Swapping side chains on a nanobody against an archaeal protein

The target is a ribosomal protein eL8/eL30/eS12/Gadd45 domain-containing protein from a Candidatus Woesearchaeota archaeon.

Target sequence: MKELKSLIEKGQVTVGTDLTLKNLRLGKIEKVLITKNCPADVREEILRFSDEVKIEQIDKTNIELGTICKKPYAISIIGYLKEK

Starting nanobody, numbered sequentially along the chain: QVQLVESGGGLVQAGDSLRLSCAASGRNFSIHDMGWFRQALGKEREFVAVIKSDDGSTYYTDSVKGRFTISRDNAKNTVYLQMNSLKPEDTAVYYCARAILTITTPNVREEDYKYWGQGTQVTVSS

Predicted complex (target, then binder):
């Protein structure tokens, strides 16, 4: 988790639902983090990729994840991009 | 399509050991947490053990700690349950299960698992 700020700065992750889902559909994501309070409909969409992509639920709220990422808004989802 | 097939069950005496195997089909075995559950006659299915995909850490229900060991072989798409010092109370049908996602806390609830094997009977006589 502490590497997450560095990965964001390097453009190695997607932040938020729409961008993460877009990249999941393109096959560019190797792992997804979701918060424990991720909305149920979003969670269901992410779980459709569970056979292909590792999906981890962390013991953090979306407010807490936003703070870890040094953002002034809540973040429910982070996507880790595959290496080129 | 994911299929889980348990094997290794049987009739043993109290104090004996038994090793269960679960062969998983499908892709990406190594990215999924795997668990064992058991159901004794007339009881609800209960959690036994889980092995996490991320760091290989394991978690056990209290009644089997120190006696049972869960392990996995990602090259063979197989998860194992080594059961030592078996007791009559361990008599049950043992089920292998695959979790849908990884949770920071152990996946100890049935609802954390979507894919289930058909089970293998373990009977421990006194």
């Amino acid at each position: 988790m502490k590497e997450l700020k560095s990965l964001i700065e390097k453009g190695q992750v997607t932040v938020g639902t729409d961008l993460t889902l877009k990249n999941l559909r393109l096959g560019k994501i190797e792992k997804v983090l979701i918060t424990k309070n991720c909305p149920a409909d979003v969670r269901e969409e992410i779980l459709r990729f569970s056979d292909e992509v590792k999906i981890e639920q962390i013991d953090k709220t979306n407010i807490e994840l936003g703070t870890i990422c040094k953002k002034p808004y809540a973040i429910s989802i982070i996507g880790y991009l595959k290496e080129k | 399509q994911v299929q889980l097939v348990e094997s290794g069950g049987g009739l043993v005496q109290a104090g004996d050991s038994l090793r269960l195997s679960c062969a998983a089909s499908g892709r990406n075995f190594s990215i999924h947490d795997m668990g064992w559950f058991r159901q004794a006659l007339g009881k609800e299915r209960e959690f036994v053990a889980v092995i996490k995909s991320d760091d290989g850490s394991t978690y056990y229900t209290d009644s089997v700690k120190g006696r049972f060991t869960i392990s996995r072989d990602n090259a063979k798409n197989t998860v194992y349950l080594q059961m030592n010092s078996l007791k009559p109370e361990d008599t049950a049908v043992y089920y292998c299960a695959r979790a849908i996602l990884t949770i920071t806390t152990p996946n100890v609830r049935e609802e954390d698992y979507k894919y289930w094997g058909q089970g293998t009977q373990v009977t421990v006589s006194s």

All structures and binding effects here are computed predictions, not measurements.

1. For I31Q, the predicted binding verdict is unfavorable, so the starting design remains the parent, the best design so far. The binder's I31, in the CDR1 loop, rests against target V53 and K54. Polar glutamine probably suits their hydrocarbon surfaces less well, though the variant has no reliable placement to inspect.

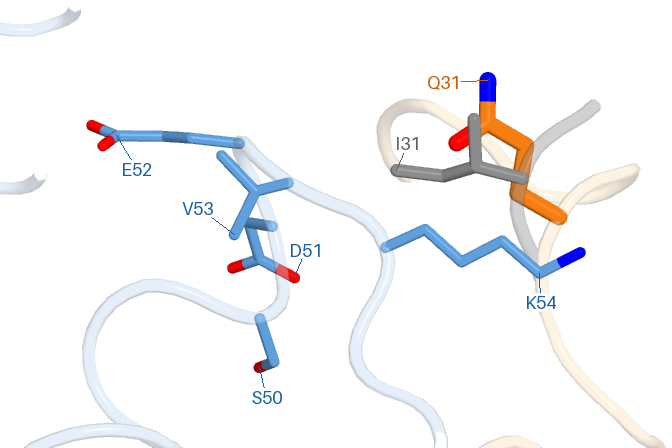
I31Q near target V53 and K54, with the old side chain gray, the new one orange and target residues blue. In every panel, a dashed line is a polar contact in that particular model; only those that persist from model to model count as bonds in the text.

2. With R98K, T102K and Y115H in place, the binder is predicted to underperform the parent. In the parent's CDR3 loop, R98 forms a salt bridge with target D51, Y115 grazes that aspartate, and T102 makes backbone hydrogen bonds with target I55 and Q57. The variant finds no convincing position, and any of the swaps could be responsible.

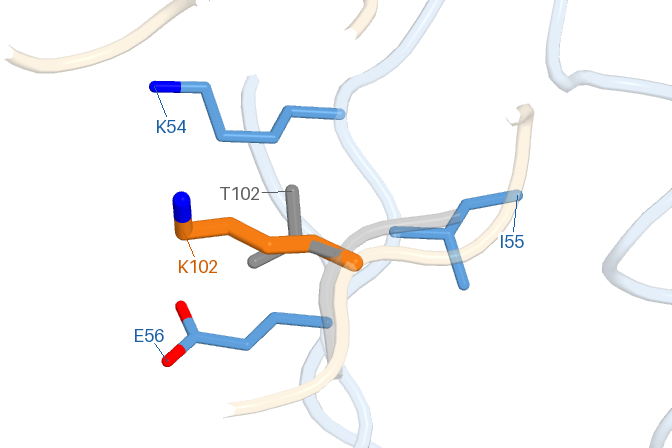
T102K beside target K54, I55 and E56.

3. I100Y probably makes a better binder, according to the prediction, and becomes the parent. Both isoleucine and tyrosine lean on L47 in a target helix. The ring may cover that leucine more broadly, but the unchanged contact does not itself explain the gain.

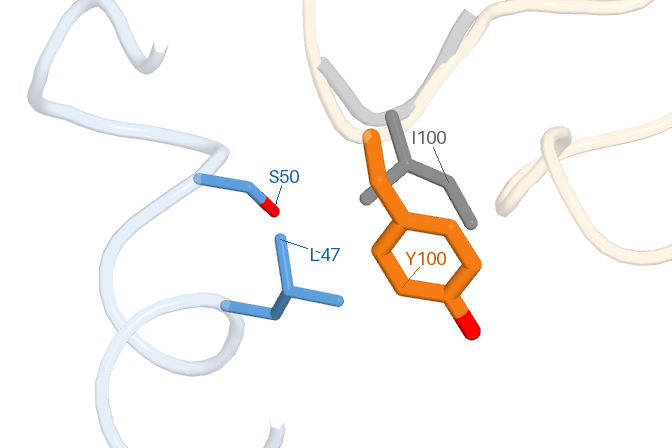
I100Y with target L47 and S50.

4. Next come I31L, H32S and T102V: predicted binding worsens sharply, with no dependable docking. The parent's H32 hydrogen-bonds to the backbone of target S50 and lies against D51, a reach serine may lack. Leucine also reshapes the side chain facing target V53 and K54, while valine removes a hydroxyl near target E56. Their effects cannot be separated.

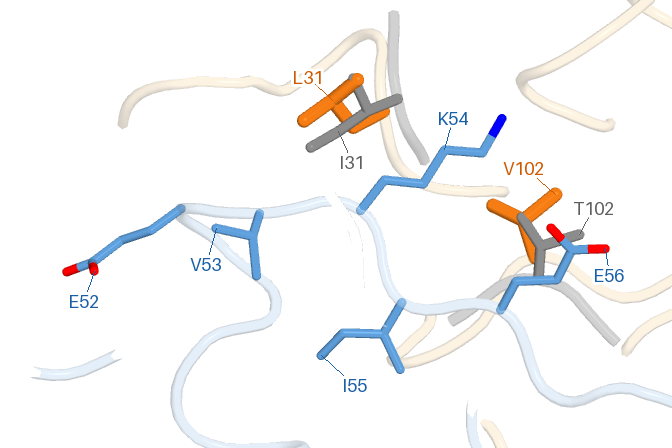
T102V and I31L along target V53, K54, I55 and E56.

5. For Y100M, T102F and Y115F, the computed verdict is unfavorable, and the binder sits differently. Binder position 100 leaves target L47, and F102 trades backbone pairing for contact with target R43, L47 and I55. In this parent, Y115 hydrogen-bonds to target D51; phenylalanine lacks the hydroxyl for that and keeps no lasting contact.

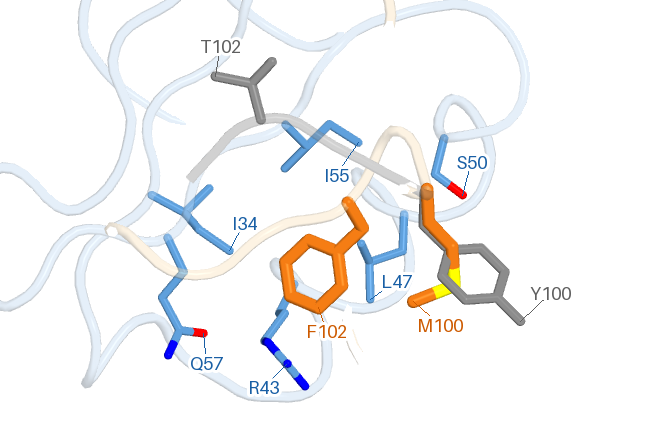
T102F and Y100M near target R43, L47 and I55, with the old binder overlaid on the new pose.

6. Carrying S53D, I103F and K114S, the binder is expected to fall short of the parent. Its D53 gains a salt bridge with target K54, and F103 settles against target Q57. However, K114's hydrogen bond to target S50 and salt bridge with D51 disappear, as does T104's backbone bond to target Q57. These losses seem to outweigh the gains.

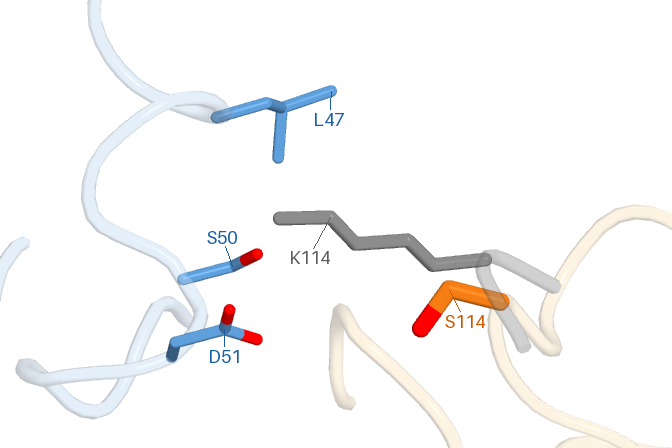
K114S with target L47, S50 and D51.

7. I31Q, L101N and T104R are predicted to make a far worse binder, one that cannot be placed with confidence. The parent's L101 nestles against target L47 and I55, greasy partners that probably suit asparagine poorly. But I31Q is already unfavorable alone, and T104R adds bulk and charge near target Q57 and D59, so the blame may be shared.

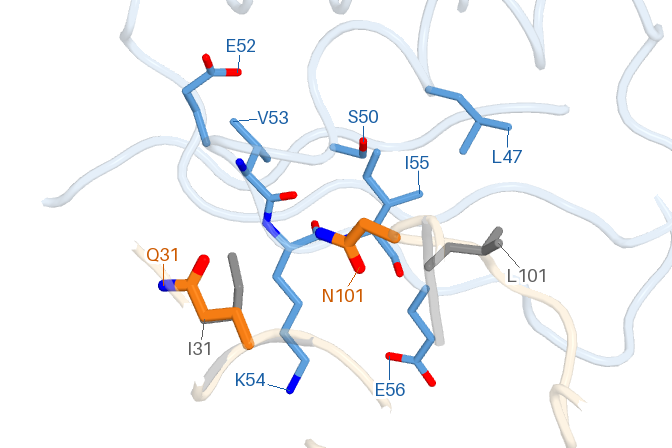
L101N and I31Q near target L47, V53, K54 and I55, with the variant overlaid on the parent's pose.

8. The swaps here are I103L, R109K and D112E: modelled binding improves, and all three carry forward. The binder's L103 lies against target Q57, which isoleucine only brushes. Binder positions 109 and 112 have no consistent target contact before or after. A better fit for leucine is the natural inference, though no variant isolates it.

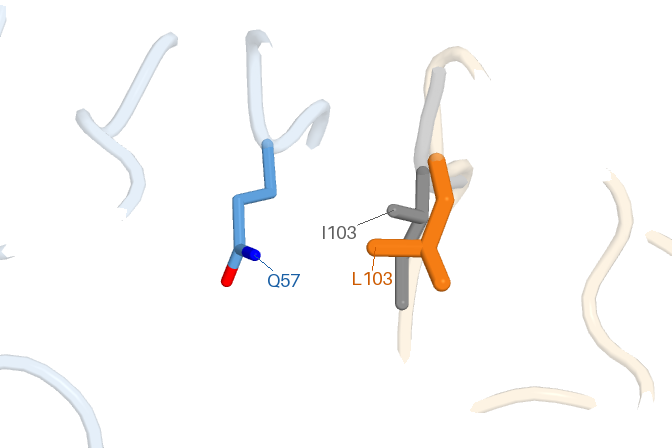
I103L beside target Q57.

9. Looking at K52R, L101G and V108T, we get a roughly neutral prediction, and the parent stays. Glycine gives up target L47 and only skims I55, while binder positions 52 and 108 remain unengaged. Elsewhere, binder N28 gains a hydrogen bond to target E52 and Y100 meets target S50. These may compensate, although binder D54 also approaches the like-charged target E56.

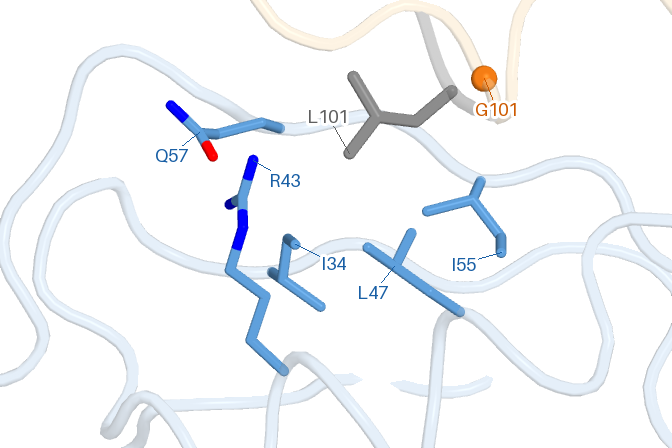
L101G among target I34, L47 and I55.

10. With Y100F in place, the binder about matches the parent in predicted binding, so tyrosine is kept. Either ring rests on target L47. Removing the hydroxyl changes little, suggesting that tyrosine's earlier advantage comes from its aromatic ring.

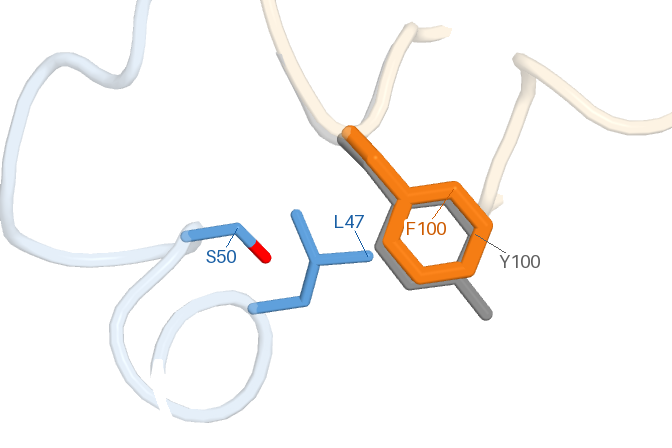
Y100F with target L47 and S50.

11. R27N, T102F and K114N give what is expected to be a much worse binder, with no trustworthy placement. The parent's R27 only grazes target D51 and E52, so the other swaps are likelier causes. K114N removes a charge paired with target D51, and T102F puts a bulky ring where the binder's backbone meets target I55 and Q57.

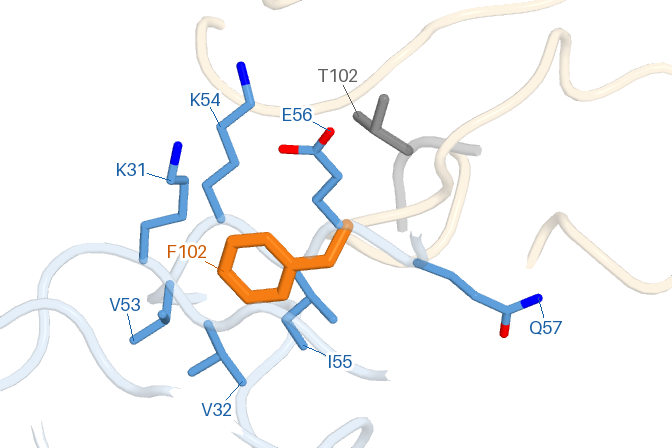
T102F near target I55, E56 and Q57, with the variant overlaid on the parent's pose.

12. Now take R98A, T102Y and T104N: predicted binding drops steeply, and no clear arrangement emerges. Alanine cannot replace R98's salt bridge with target D51, and tyrosine may disturb the backbone pairing at binder position 102. In this parent, T104 touches target Q57, I58 and D59 only lightly, so it has less to lose.

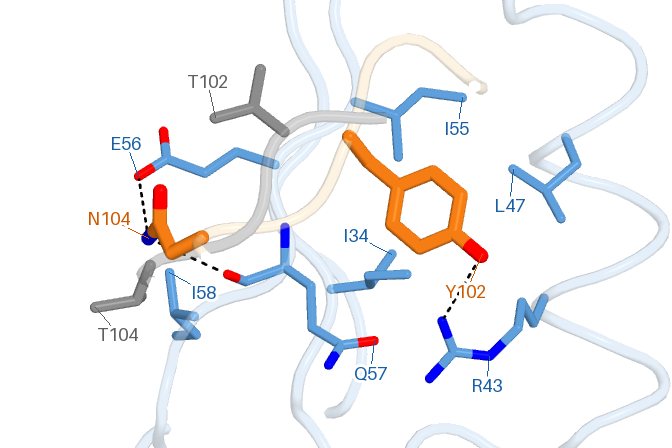
T102Y and T104N along target I55, E56, Q57 and I58.

13. On R98Q, Y100L and L101V, the modelled verdict is unfavorable. Neutral Q98 loses the salt bridge to target D51, and binder H32 no longer rests against that aspartate. L100 still reaches target L47, but the shorter V101 retains only target I55. Since a variant with glycine at 101 holds level, the losses around D51 look the likelier cause.

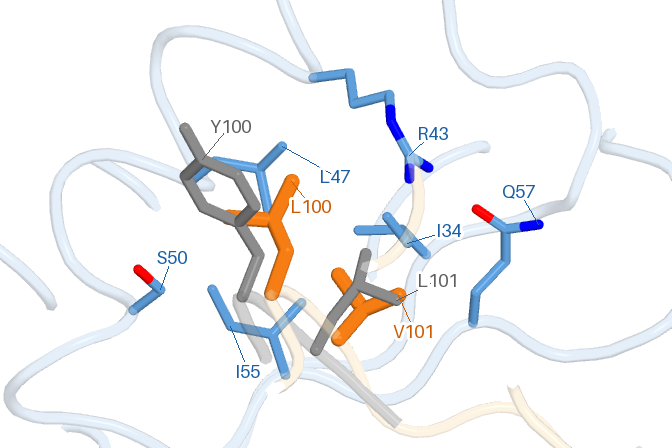
L101V and Y100L near target L47, S50 and I55.

14. With R98P, L101D and K114L, the binder is predicted to trail the parent badly and has no reliable docking. The swaps remove the positive charges paired with target D51 and put a negative charge beside hydrophobic target L47 and I55. Proline may also distort the base of CDR3.

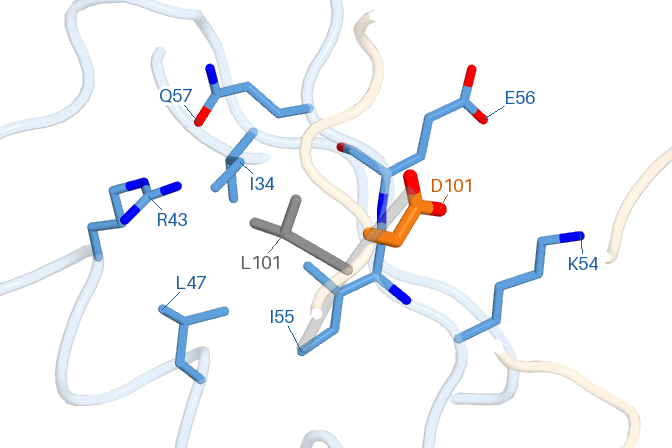
L101D near target I34, L47 and I55, with the variant overlaid on the parent's pose.

15. I31Q, D54L and L101V probably make a far worse binder, the prediction says, and its position is uncertain. The parent's D54 has only a glancing contact with target K54. The other swaps alter hydrophobic contacts, I31 with target V53 and K54 and L101 with target L47 and I55, and weakening both may be costly.

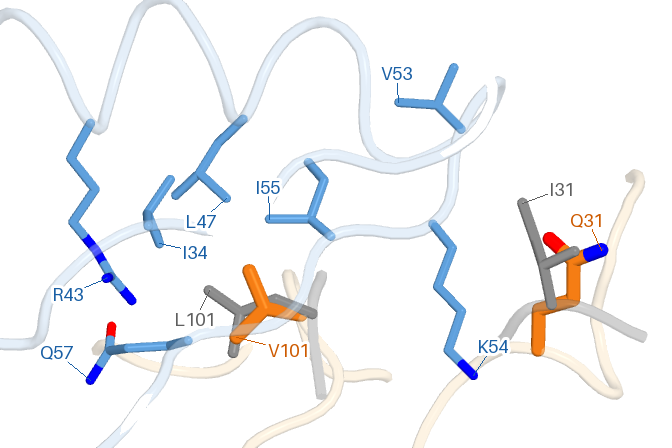
L101V and I31Q with target L47, V53, K54 and I55.

16. This variant brings D54N, L101M and T104P: computed binding improves, making it the parent. Long, flexible M101 keeps target L47 and I55 and also reaches I34. P104 sits more snugly against target Q57 and D59, and binder T102 regains contact with target E56. N54 brushes target K54 and E56, possibly sparing the binder some repulsion from that glutamate. The credit belongs to the set.

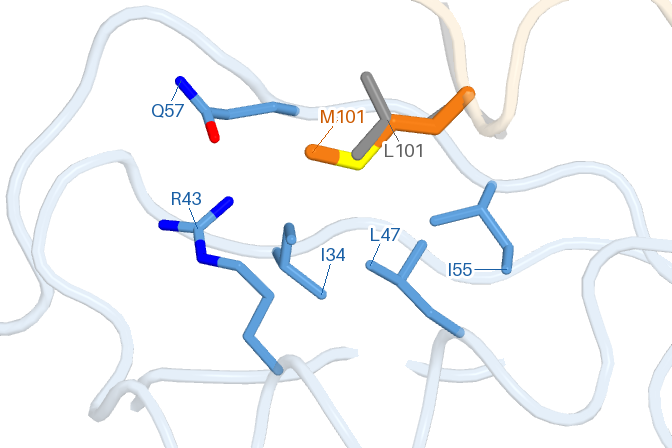
L101M among target I34, L47 and I55.

17. For M101Y, T102N and K114M, the predicted verdict is strongly unfavorable, with no convincing fit. Tyrosine may be too bulky for methionine's place among target I34, L47 and I55. T102N replaces a threonine that now hydrogen-bonds to target K54 alongside its backbone pairing, and K114M removes the amine that serves target S50 and D51.

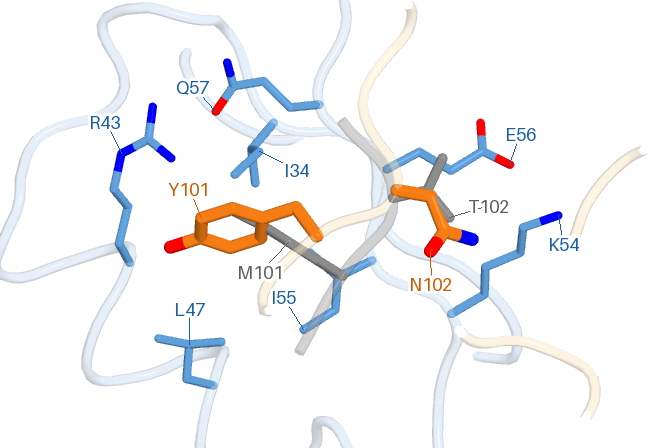
M101Y and T102N near target I34, L47, K54 and I55.

18. With T102H, P104N and Y115R in place, the binder is expected to underperform the parent by a wide margin. The swaps alter the stretch running along target I55 to D59 and remove the tyrosine that hydrogen-bonds to target D51. Arginine could in principle pair with that aspartate, but there is no dependable structure to show it doing so.

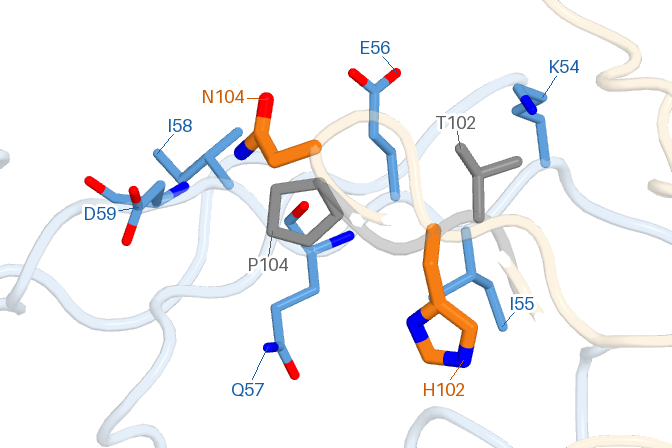
T102H and P104N near target I55, Q57 and D59, with the variant overlaid on the parent's pose.

The best design is variant 16, which carries D54N, I100Y, L101M, I103L, T104P, R109K and D112E. It is predicted to bind far better than the start, with moderate confidence in the modelled interface.

Final sequence: QVQLVESGGGLVQAGDSLRLSCAASGRNFSIHDMGWFRQALGKEREFVAVIKSNDGSTYYTDSVKGRFTISRDNAKNTVYLQMNSLKPEDTAVYYCARAYMTLPTPNVKEEEYKYWGQGTQVTVSS

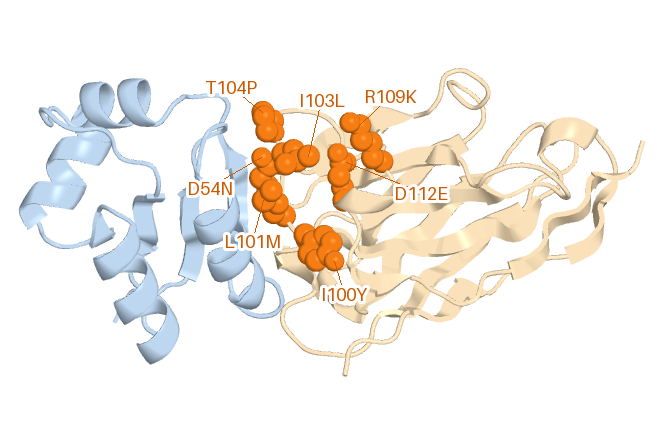
The whole final complex, with the target pale blue, the binder pale orange and side chains that differ from the start as orange spheres.

The predictions favor a binder that surrounds target D51 and S50 with positive charge and hydrogen-bond donors, supplied here by R98, K114, Y115, H32 and N28. They also favor backbone pairing with target I55 and Q57 through binder T102. Every variant replacing R98, T102 or K114 fares worse, though always with other swaps present.

Around those anchors, the predictions favor hydrophobic binder side chains: isoleucine at 31 against target V53 and K54, and a flexible one such as methionine at 101 against target I34, L47 and I55. Leucine at 103 and proline at 104 appear to suit target Q57, though, like M101, they arrive in combinations. An aromatic ring is favored at 100, even though it is not among the final design's main contacts.

The changes to avoid, on these predictions, are stripping the charges around target D51, putting glutamine at binder position 31, and probably replacing T102 or placing asparagine or aspartate at 101.